A minibinder against a bacterial dioxygenase ferredoxin

The starting design was a helical minibinder of 73 residues that lay with its second and third helices against the target, the ferredoxin subunit of a bacterial bifunctional 3-phenylpropionate/cinnamic acid dioxygenase. Every structure and binding effect described here was predicted by computation, not measured.

Target sequence: MLRACTVDELPPGESVRIAGPEPIAVFNADGELYAIGDTCSHQDASLADGWLEGCFVECPLHAALFDLRTGLPSCLPAKEAVRTYEVRVEAGVIYVLAEAAGRAEDAA

Starting binder sequence: SYYAREAQKYLNKMLEYAKQGDLERFKEAYHAQHYYKELFAASPFSERRRFERENRELKDEIRREHRKAIARQ

Folding the sequences together gives this model.
């Protein structure tokens, strides 16, 4: 598991970036925590820098919206999904499951 | 901090270039501000949070002007 921050450090409407070879963006969308791959599928921008609106984040360079629940883009300019990650909160700390999270996409 | 001031400088350039419709320079300024924000990794997490809070209104203005610039493209 990757440690992101404490719950108190990520209030609703904010995001945090977990640096690394595959950076991960964590969002607090109206009290719900989501984690997705941080690199916009066009590979030009950090989604943690984007604008959070409901369960979507807007890429800061292309204005493409990504659904935080699925990682899927909402419009045609961006066609590739970003990876989604499972989020857990333990003892007030937010963790992201980078290794245990499924490689089995499409397996509901 | 120095990294925070540099990041803010490039946020202001992003706004300026968005108002001018200069999407190439906007993109360059975005990457510069992101670079300096990544240097906060040597800083406490709270410095990044403070930066984002202090610049929330500027970033919202950048979003509005950037959307206008894209729409005119």
């Amino acid at each position: 598991m990757l440690r992101a921050c404490t719950v108190d450090e990520l209030p609703p409407g904010e995001s945090v970036r977990i640096a690394g070879p595959e950076p991960i963006a964590v969002f607090n969308a109206d009290g719900e925590l989501y984690a997705i791959g941080d690199t916009c599928s066009h590979q030009d921008a950090s989604l943690a820098d984007g604008w959070l609106e409901g369960c979507f984040v807007e890429c800061p360079l292309h204005a493409a919206l990504f659904d935080l629940r699925t990682g899927l883009p909402s419009c045609l300019p961006a066609k590739e999904a970003v990876r989604t990650y499972e989020v857990r909160v333990e003892a007030g700390v937010i963790y992201v499951l980078a290794e245990a999270a499924g490689r089995a996409e499409d397996a509901a | 901090s120095y990294y925070a001031r540099e990041a803010q400088k490039y946020l202001n350039k992003m706004l300026e270039y968005a108002k001018q419709g200069d999407l190439e320079r906007f993109k360059e300024a975005y990457h510069a501000q992101h670079y300096y924000k990544e240097l906060f990794a040597a800083s406490p997490f709270s410095e990044r949070r403070r930066f984002e809070r202090e610049n929330r209104e500027l970033k919202d203005e950048i979003r509005r002007e950037h959307r206008k610039a894209i729409a005119r493209q």

On helix 2, the binder's Y30 sat among target A45, D49, P60 and L61, while its F26 and K27 leaned on target L61. Binder H34 and K37 engaged target D49, and binder E38 paired with target R17. Helix 3 ran from target E9 and E14 past W51, placing binder R63 and R67 by the acidic strand residues E53 and E58 of the target. Each variant was built on, and compared with, the best design up to that point, called the baseline.

F45->Y, in helix 3, was predicted to be neutral. The phenylalanine had rested against target C5, E9 and V16, whereas the tyrosine lay against D8 and E9 and hydrogen-bonded to the E9 backbone. The polar contact may have offset the lost nonpolar ones. The starting design remained the baseline.

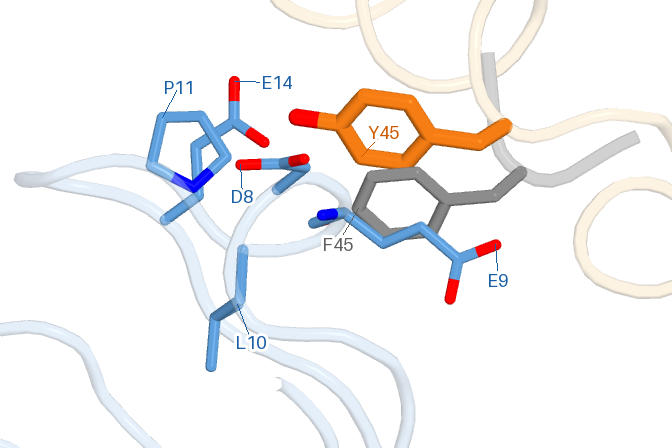
F45->Y near target D8, E9 and E14, with the old binder laid onto the new pose, the old side chain in gray, the new in orange and target residues in blue. Throughout, dashed lines are the polar contacts of just the one model drawn; some don't hold up in repeat predictions, and the text doesn't count them.

With Q8->A, predicted binding was unchanged. This position lay on helix 1, and neither glutamine nor alanine made a lasting contact with the target.

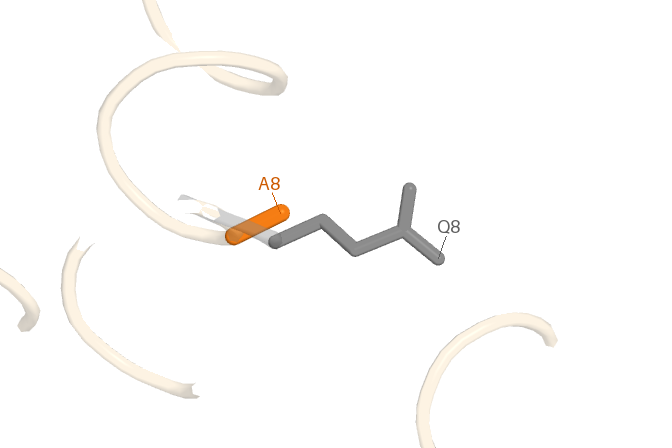
Q8->A, with no target residue near enough to draw.

R49->F performed about as well as the baseline in silico. The helix 3 arginine had formed a salt bridge with target E14 and a hydrogen bond to the E9 backbone. Phenylalanine gave up both and settled against target E9 and P11, suggesting that packing could stand in for those polar contacts.

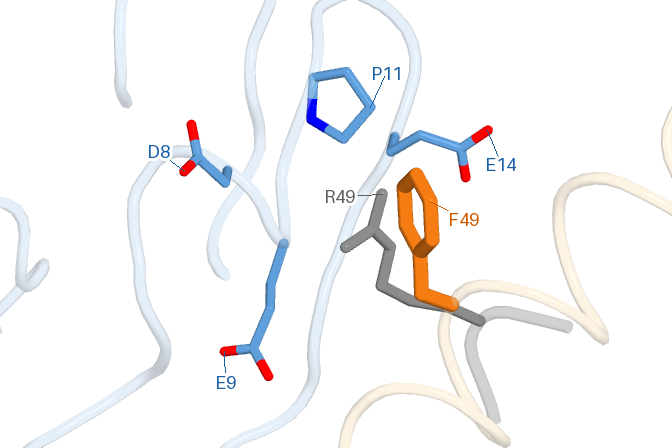
R49->F beside target E9, P11 and E14.

On helix 2, H31->M was predicted to be neutral. Histidine had lain against target D44, which methionine only grazed, so that contact probably contributed little.

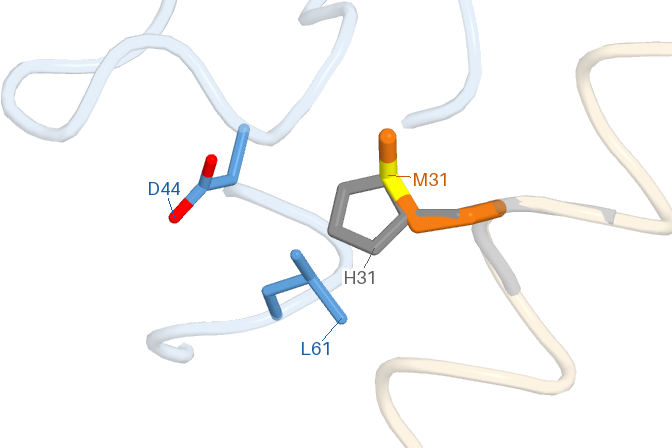
H31->M with target D44 and L61.

E38->F left predicted binding unchanged. The salt bridge to target R17 disappeared, and the ring scarcely reached that arginine. Elsewhere, binder R63 gained packing against target E58, and binder E52 no longer sat near the like-charged target D49, which may have masked a cost.

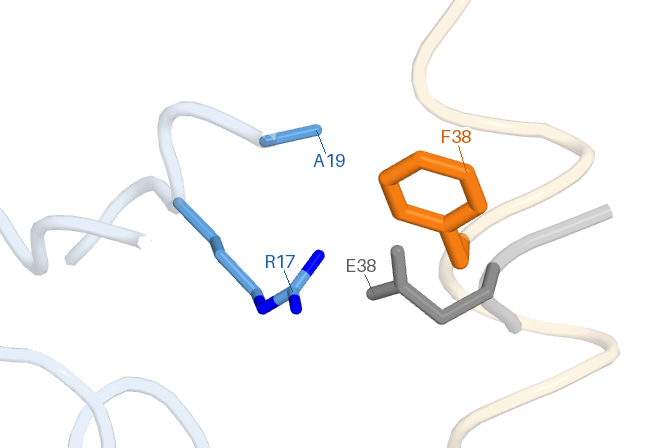
E38->F near target R17 and A19.

R63->I underperformed the baseline in silico. From helix 3, the arginine had lain against target W51 while forming salt bridges with E53 and E58. Isoleucine preserved only the tryptophan contact, and the bridge from binder R56 to target E14 also lapsed. A hydrocarbon side chain apparently met only part of this site's needs.

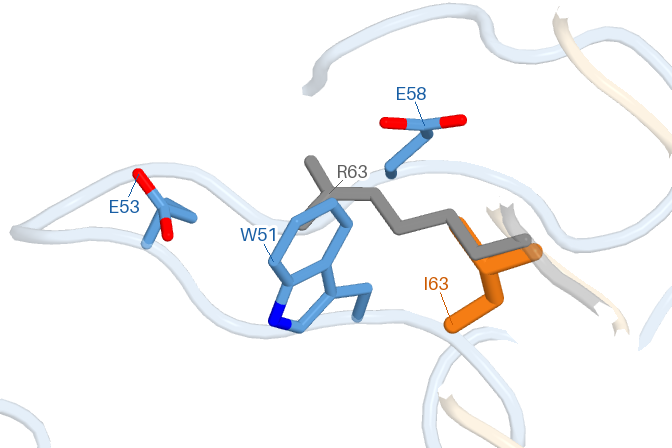
R63->I among target W51, E53 and E58.

Q33->F, in helix 2, was predicted to be beneficial and was carried into a new baseline. Both side chains only brushed target D49, so direct contacts did not explain the gain. Elsewhere, binder F45 lost its contacts with target C5 and V16, and binder E52 was no longer close to target D49. Less charge repulsion could have helped, although the same relief had accompanied the neutral E38->F.

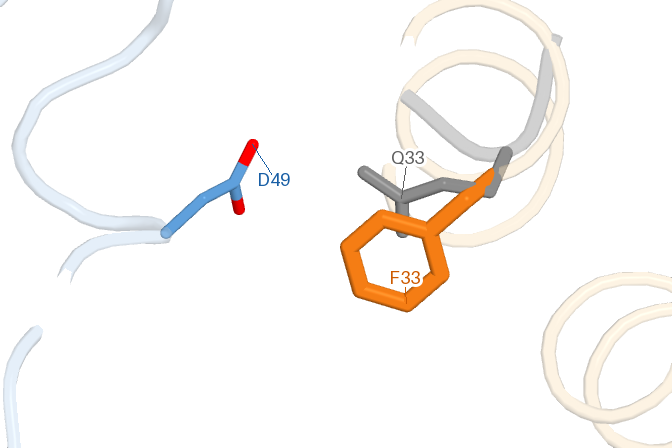
Q33->F next to target D49.

Together, Y30->R and R63->L greatly reduced predicted binding, and the binder could no longer be placed reliably on the target. Besides its packing, the tyrosine had hydrogen-bonded to target D49 and the S46 backbone, while the arginine at 63 had bridged target E53 and E58. Both interface helices thus lost a well-connected residue, and the damage could not be assigned to either substitution alone.

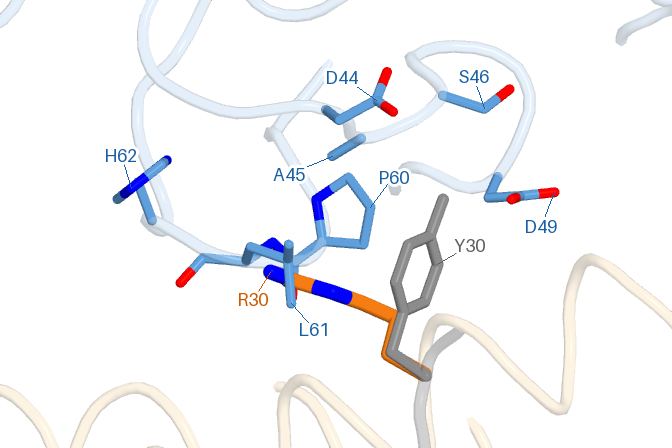
Y30->R, with the variant laid onto the earlier design's pose, among target A45, S46, D49, P60 and L61.

The variant combining F26->R and E52->R outperformed the baseline in silico and replaced it. At binder position 26, packing against target L61 gave way to a hydrogen bond with the P60 backbone. At 52, where glutamate had no stable partner, arginine lay along target E14 and formed a salt bridge with it. Binder K59 also gained packing against target W51 and hydrogen bonds to the D49 and G50 backbone, while binder I70 lost contact with target H62. Added positive charge plausibly suited this acidic surface, but neither substitution was tested separately.

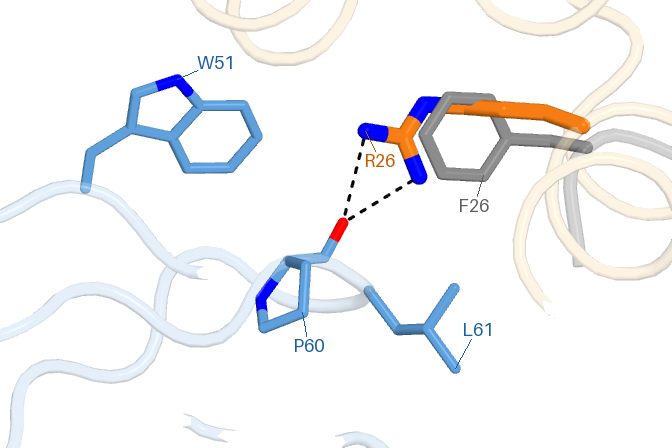
F26->R beside target W51, P60 and L61.

Predicted binding was unchanged by R53->E. Although this binder arginine had paired with target E14 in the starting design, it had no persistent contact in the current baseline, and the glutamate made none either. That probably explained why reversing the charge was tolerated.

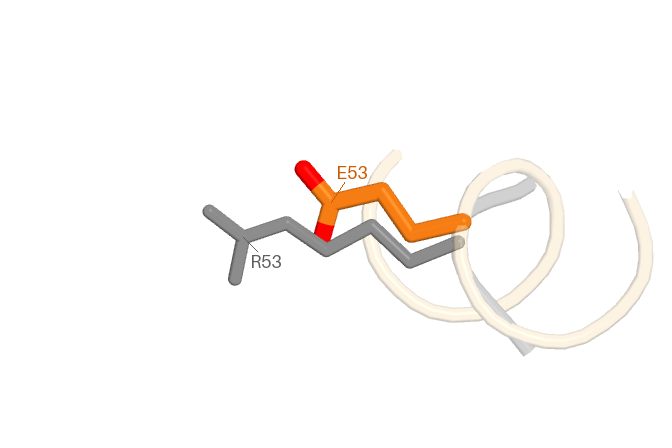
R53->E, with no target residue within drawing range.

R63->E was predicted to be deleterious. Glutamate still touched target W51 and E58, but it forfeited the salt bridges to E53 and E58 and put a negative charge beside the latter. Taken with the isoleucine result, this pointed to positive charge as the important property at binder position 63.

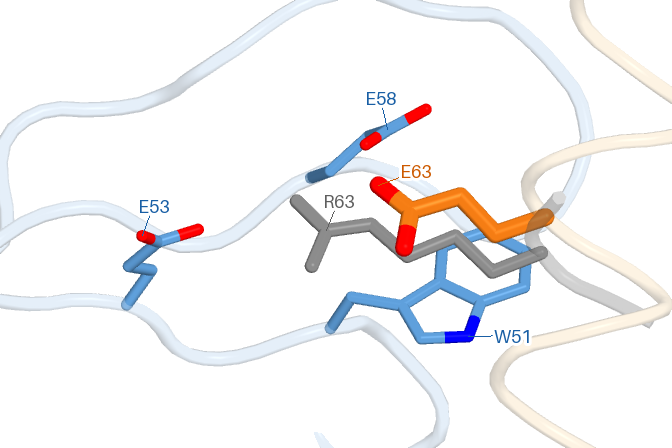
R63->E with target W51, E53 and E58.

Back on helix 1, Q8->E was neutral in the prediction. Like glutamine and alanine before it, glutamate found no regular partner on the target.

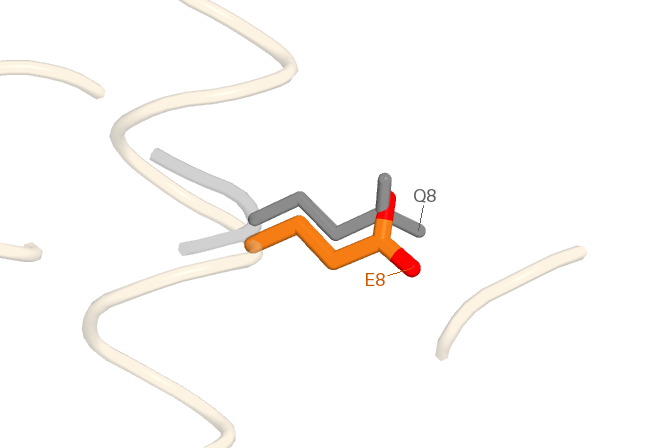
Q8->E, with no target residue close enough to appear.

Pairing E38->Q with R67->N reduced predicted binding. Binder E38 had packed and formed a salt bridge with target R17, and binder R67 had bridged target E58. The uncharged amides made only glancing contacts, glutamine with target R17 and asparagine with E58 and A63. The earlier tolerance of E38->F made position 67 the likelier cause, but that result came from a different baseline and did not settle the matter.

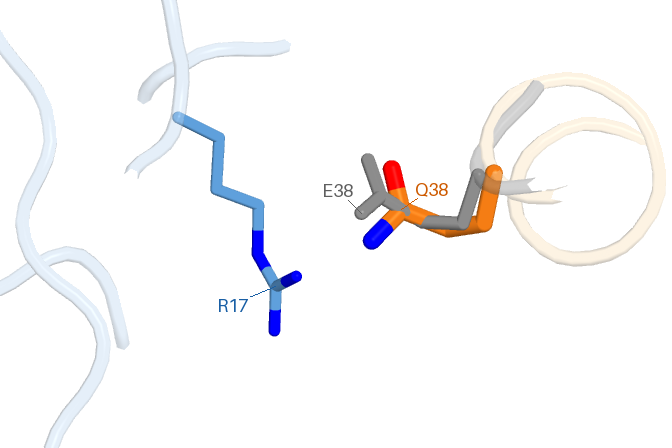
E38->Q beside target R17.

K27->S ran level with the baseline in silico. The helix 2 lysine had hydrogen-bonded to target Q43 and leaned on L61, and the short serine hardly reached either. Those contacts seemed dispensable, at least with a small polar replacement.

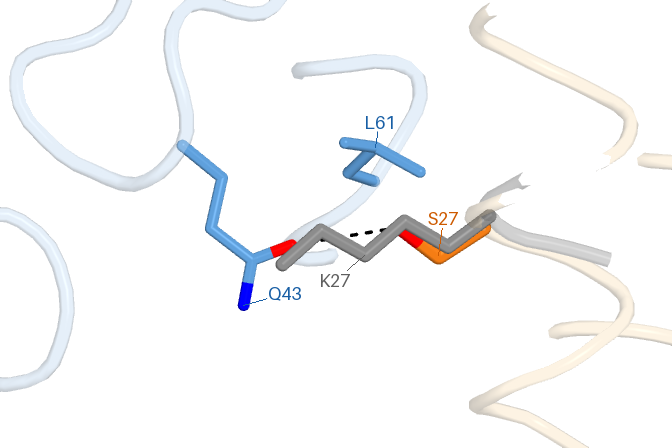
K27->S near target Q43 and L61.

A7->L improved predicted binding, and the variant became the baseline. Neither residue at this helix 1 position was in sustained contact with the target. The interface showed only losses, with binder F33 no longer packed against target D49 and binder R56 no longer bridging E14. Leucine may have steadied the binder's own fold, but the contacts offered no explanation.

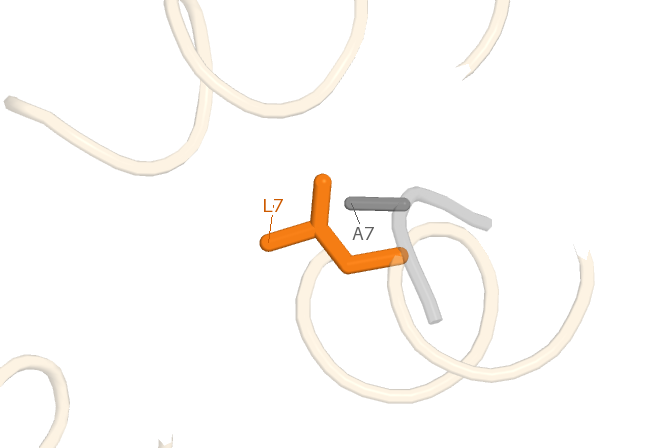
A7->L, with no target residue near enough to show.

K27->L was predicted to be strongly deleterious. Leucine lay against target L61 just as lysine had, so the contacts did not account for the drop. Because serine had been tolerated on the previous baseline, loss of charge alone was an unlikely cause. A branched, nonpolar side chain may have fitted this spot poorly.

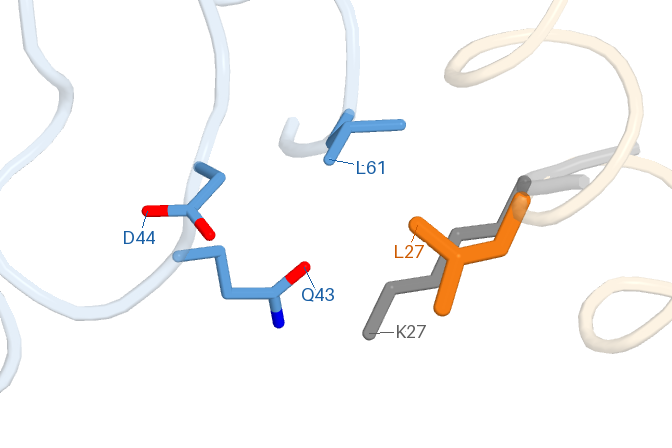
K27->L with target Q43, D44 and L61.

With K37->G, the design underperformed in silico. The salt bridge to target D49 vanished, and binder H34 lost its packing against target R17, although binder I62 gained a contact with target W51. The cost could have come from the missing charge pair, from glycine loosening helix 2, or from both.

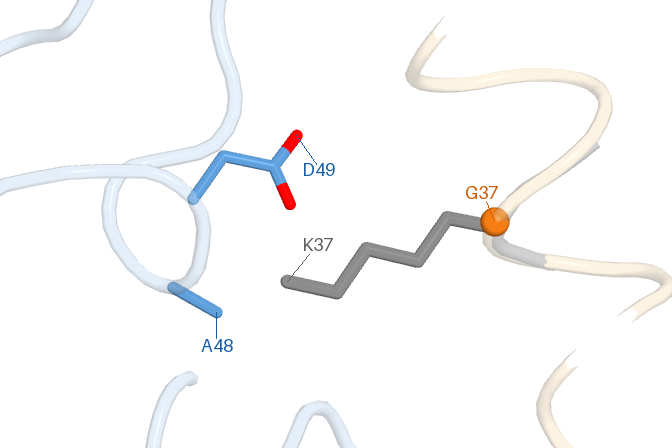
K37->G next to target A48 and D49.

D60->K, on helix 3, made no appreciable difference to predicted binding. Aspartate had only skimmed target W51, and lysine held no contact for long. Extra positive charge apparently offered little without an acidic partner.

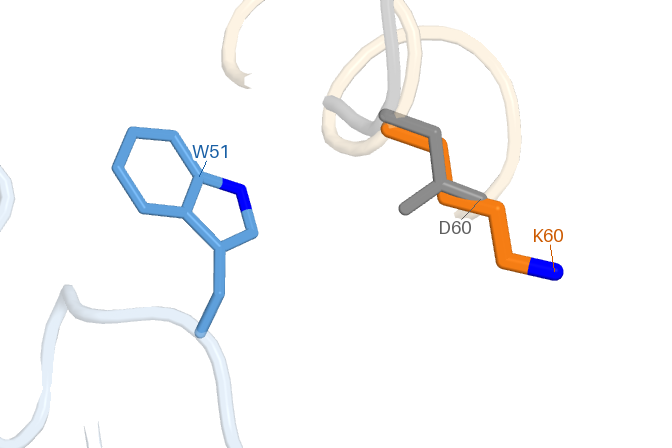
D60->K near target W51.

Y30->F sharply reduced predicted binding and left the binder without a dependable position on the target. Phenylalanine retained the ring that had nestled among target A45, D49, P60 and L61, and lacked only the hydroxyl. The tyrosine's hydrogen bonds to target D49 and the S46 backbone therefore appeared central to anchoring helix 2.

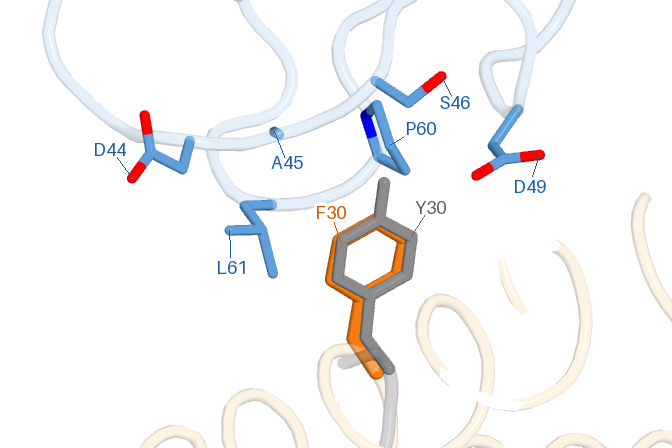
Y30->F, with the variant laid onto the earlier design's pose, among target A45, S46, D49, P60 and L61.

The best design overall carried A7->L, F26->R, Q33->F and E52->R. It far outperformed the starting design in silico, and its interface was modelled with confidence.

Final binder sequence: SYYARELQKYLNKMLEYAKQGDLERRKEAYHAFHYYKELFAASPFSERRRFRRENRELKDEIRREHRKAIARQ

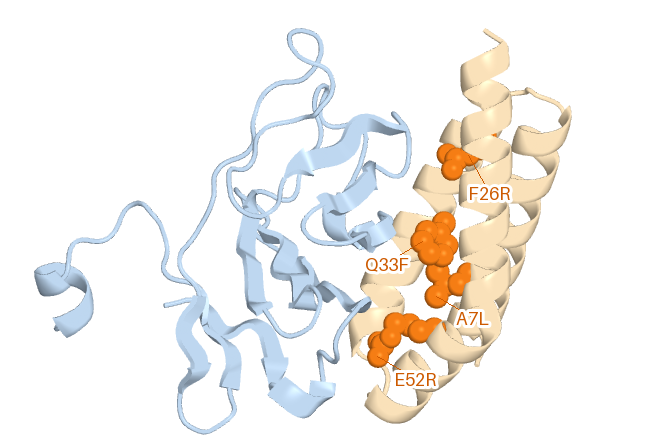
The whole final complex, with the target in pale blue, the binder in pale orange and side chains that differ from the start as orange spheres.

Against this target, the predictions favored a tyrosine anchor supported by well-placed basic residues. Binder position 30 called for both the ring, set against target A45, P60 and L61, and the hydroxyl, bonded to S46 and D49. Lysine at binder 37 suited target D49, and arginine at binder 63 suited the combination of target W51, E53 and E58. Arginines at binder 26 and 52 were favored as a pair, reaching the target's P60 backbone and E14, as was keeping the salt bridges of binder E38 and R67 over losing both. Phenylalanine at binder 33 and leucine at 7 were also preferred, for reasons the interface did not reveal.

Binder positions 8, 31, 38, 45, 49, 53 and 60 tolerated the single substitutions tried, with no predicted gain. The predictions argued against removing the hydroxyl at binder 30, putting a nonpolar or acidic side chain at 63, and introducing glycine at 37 or leucine at 27.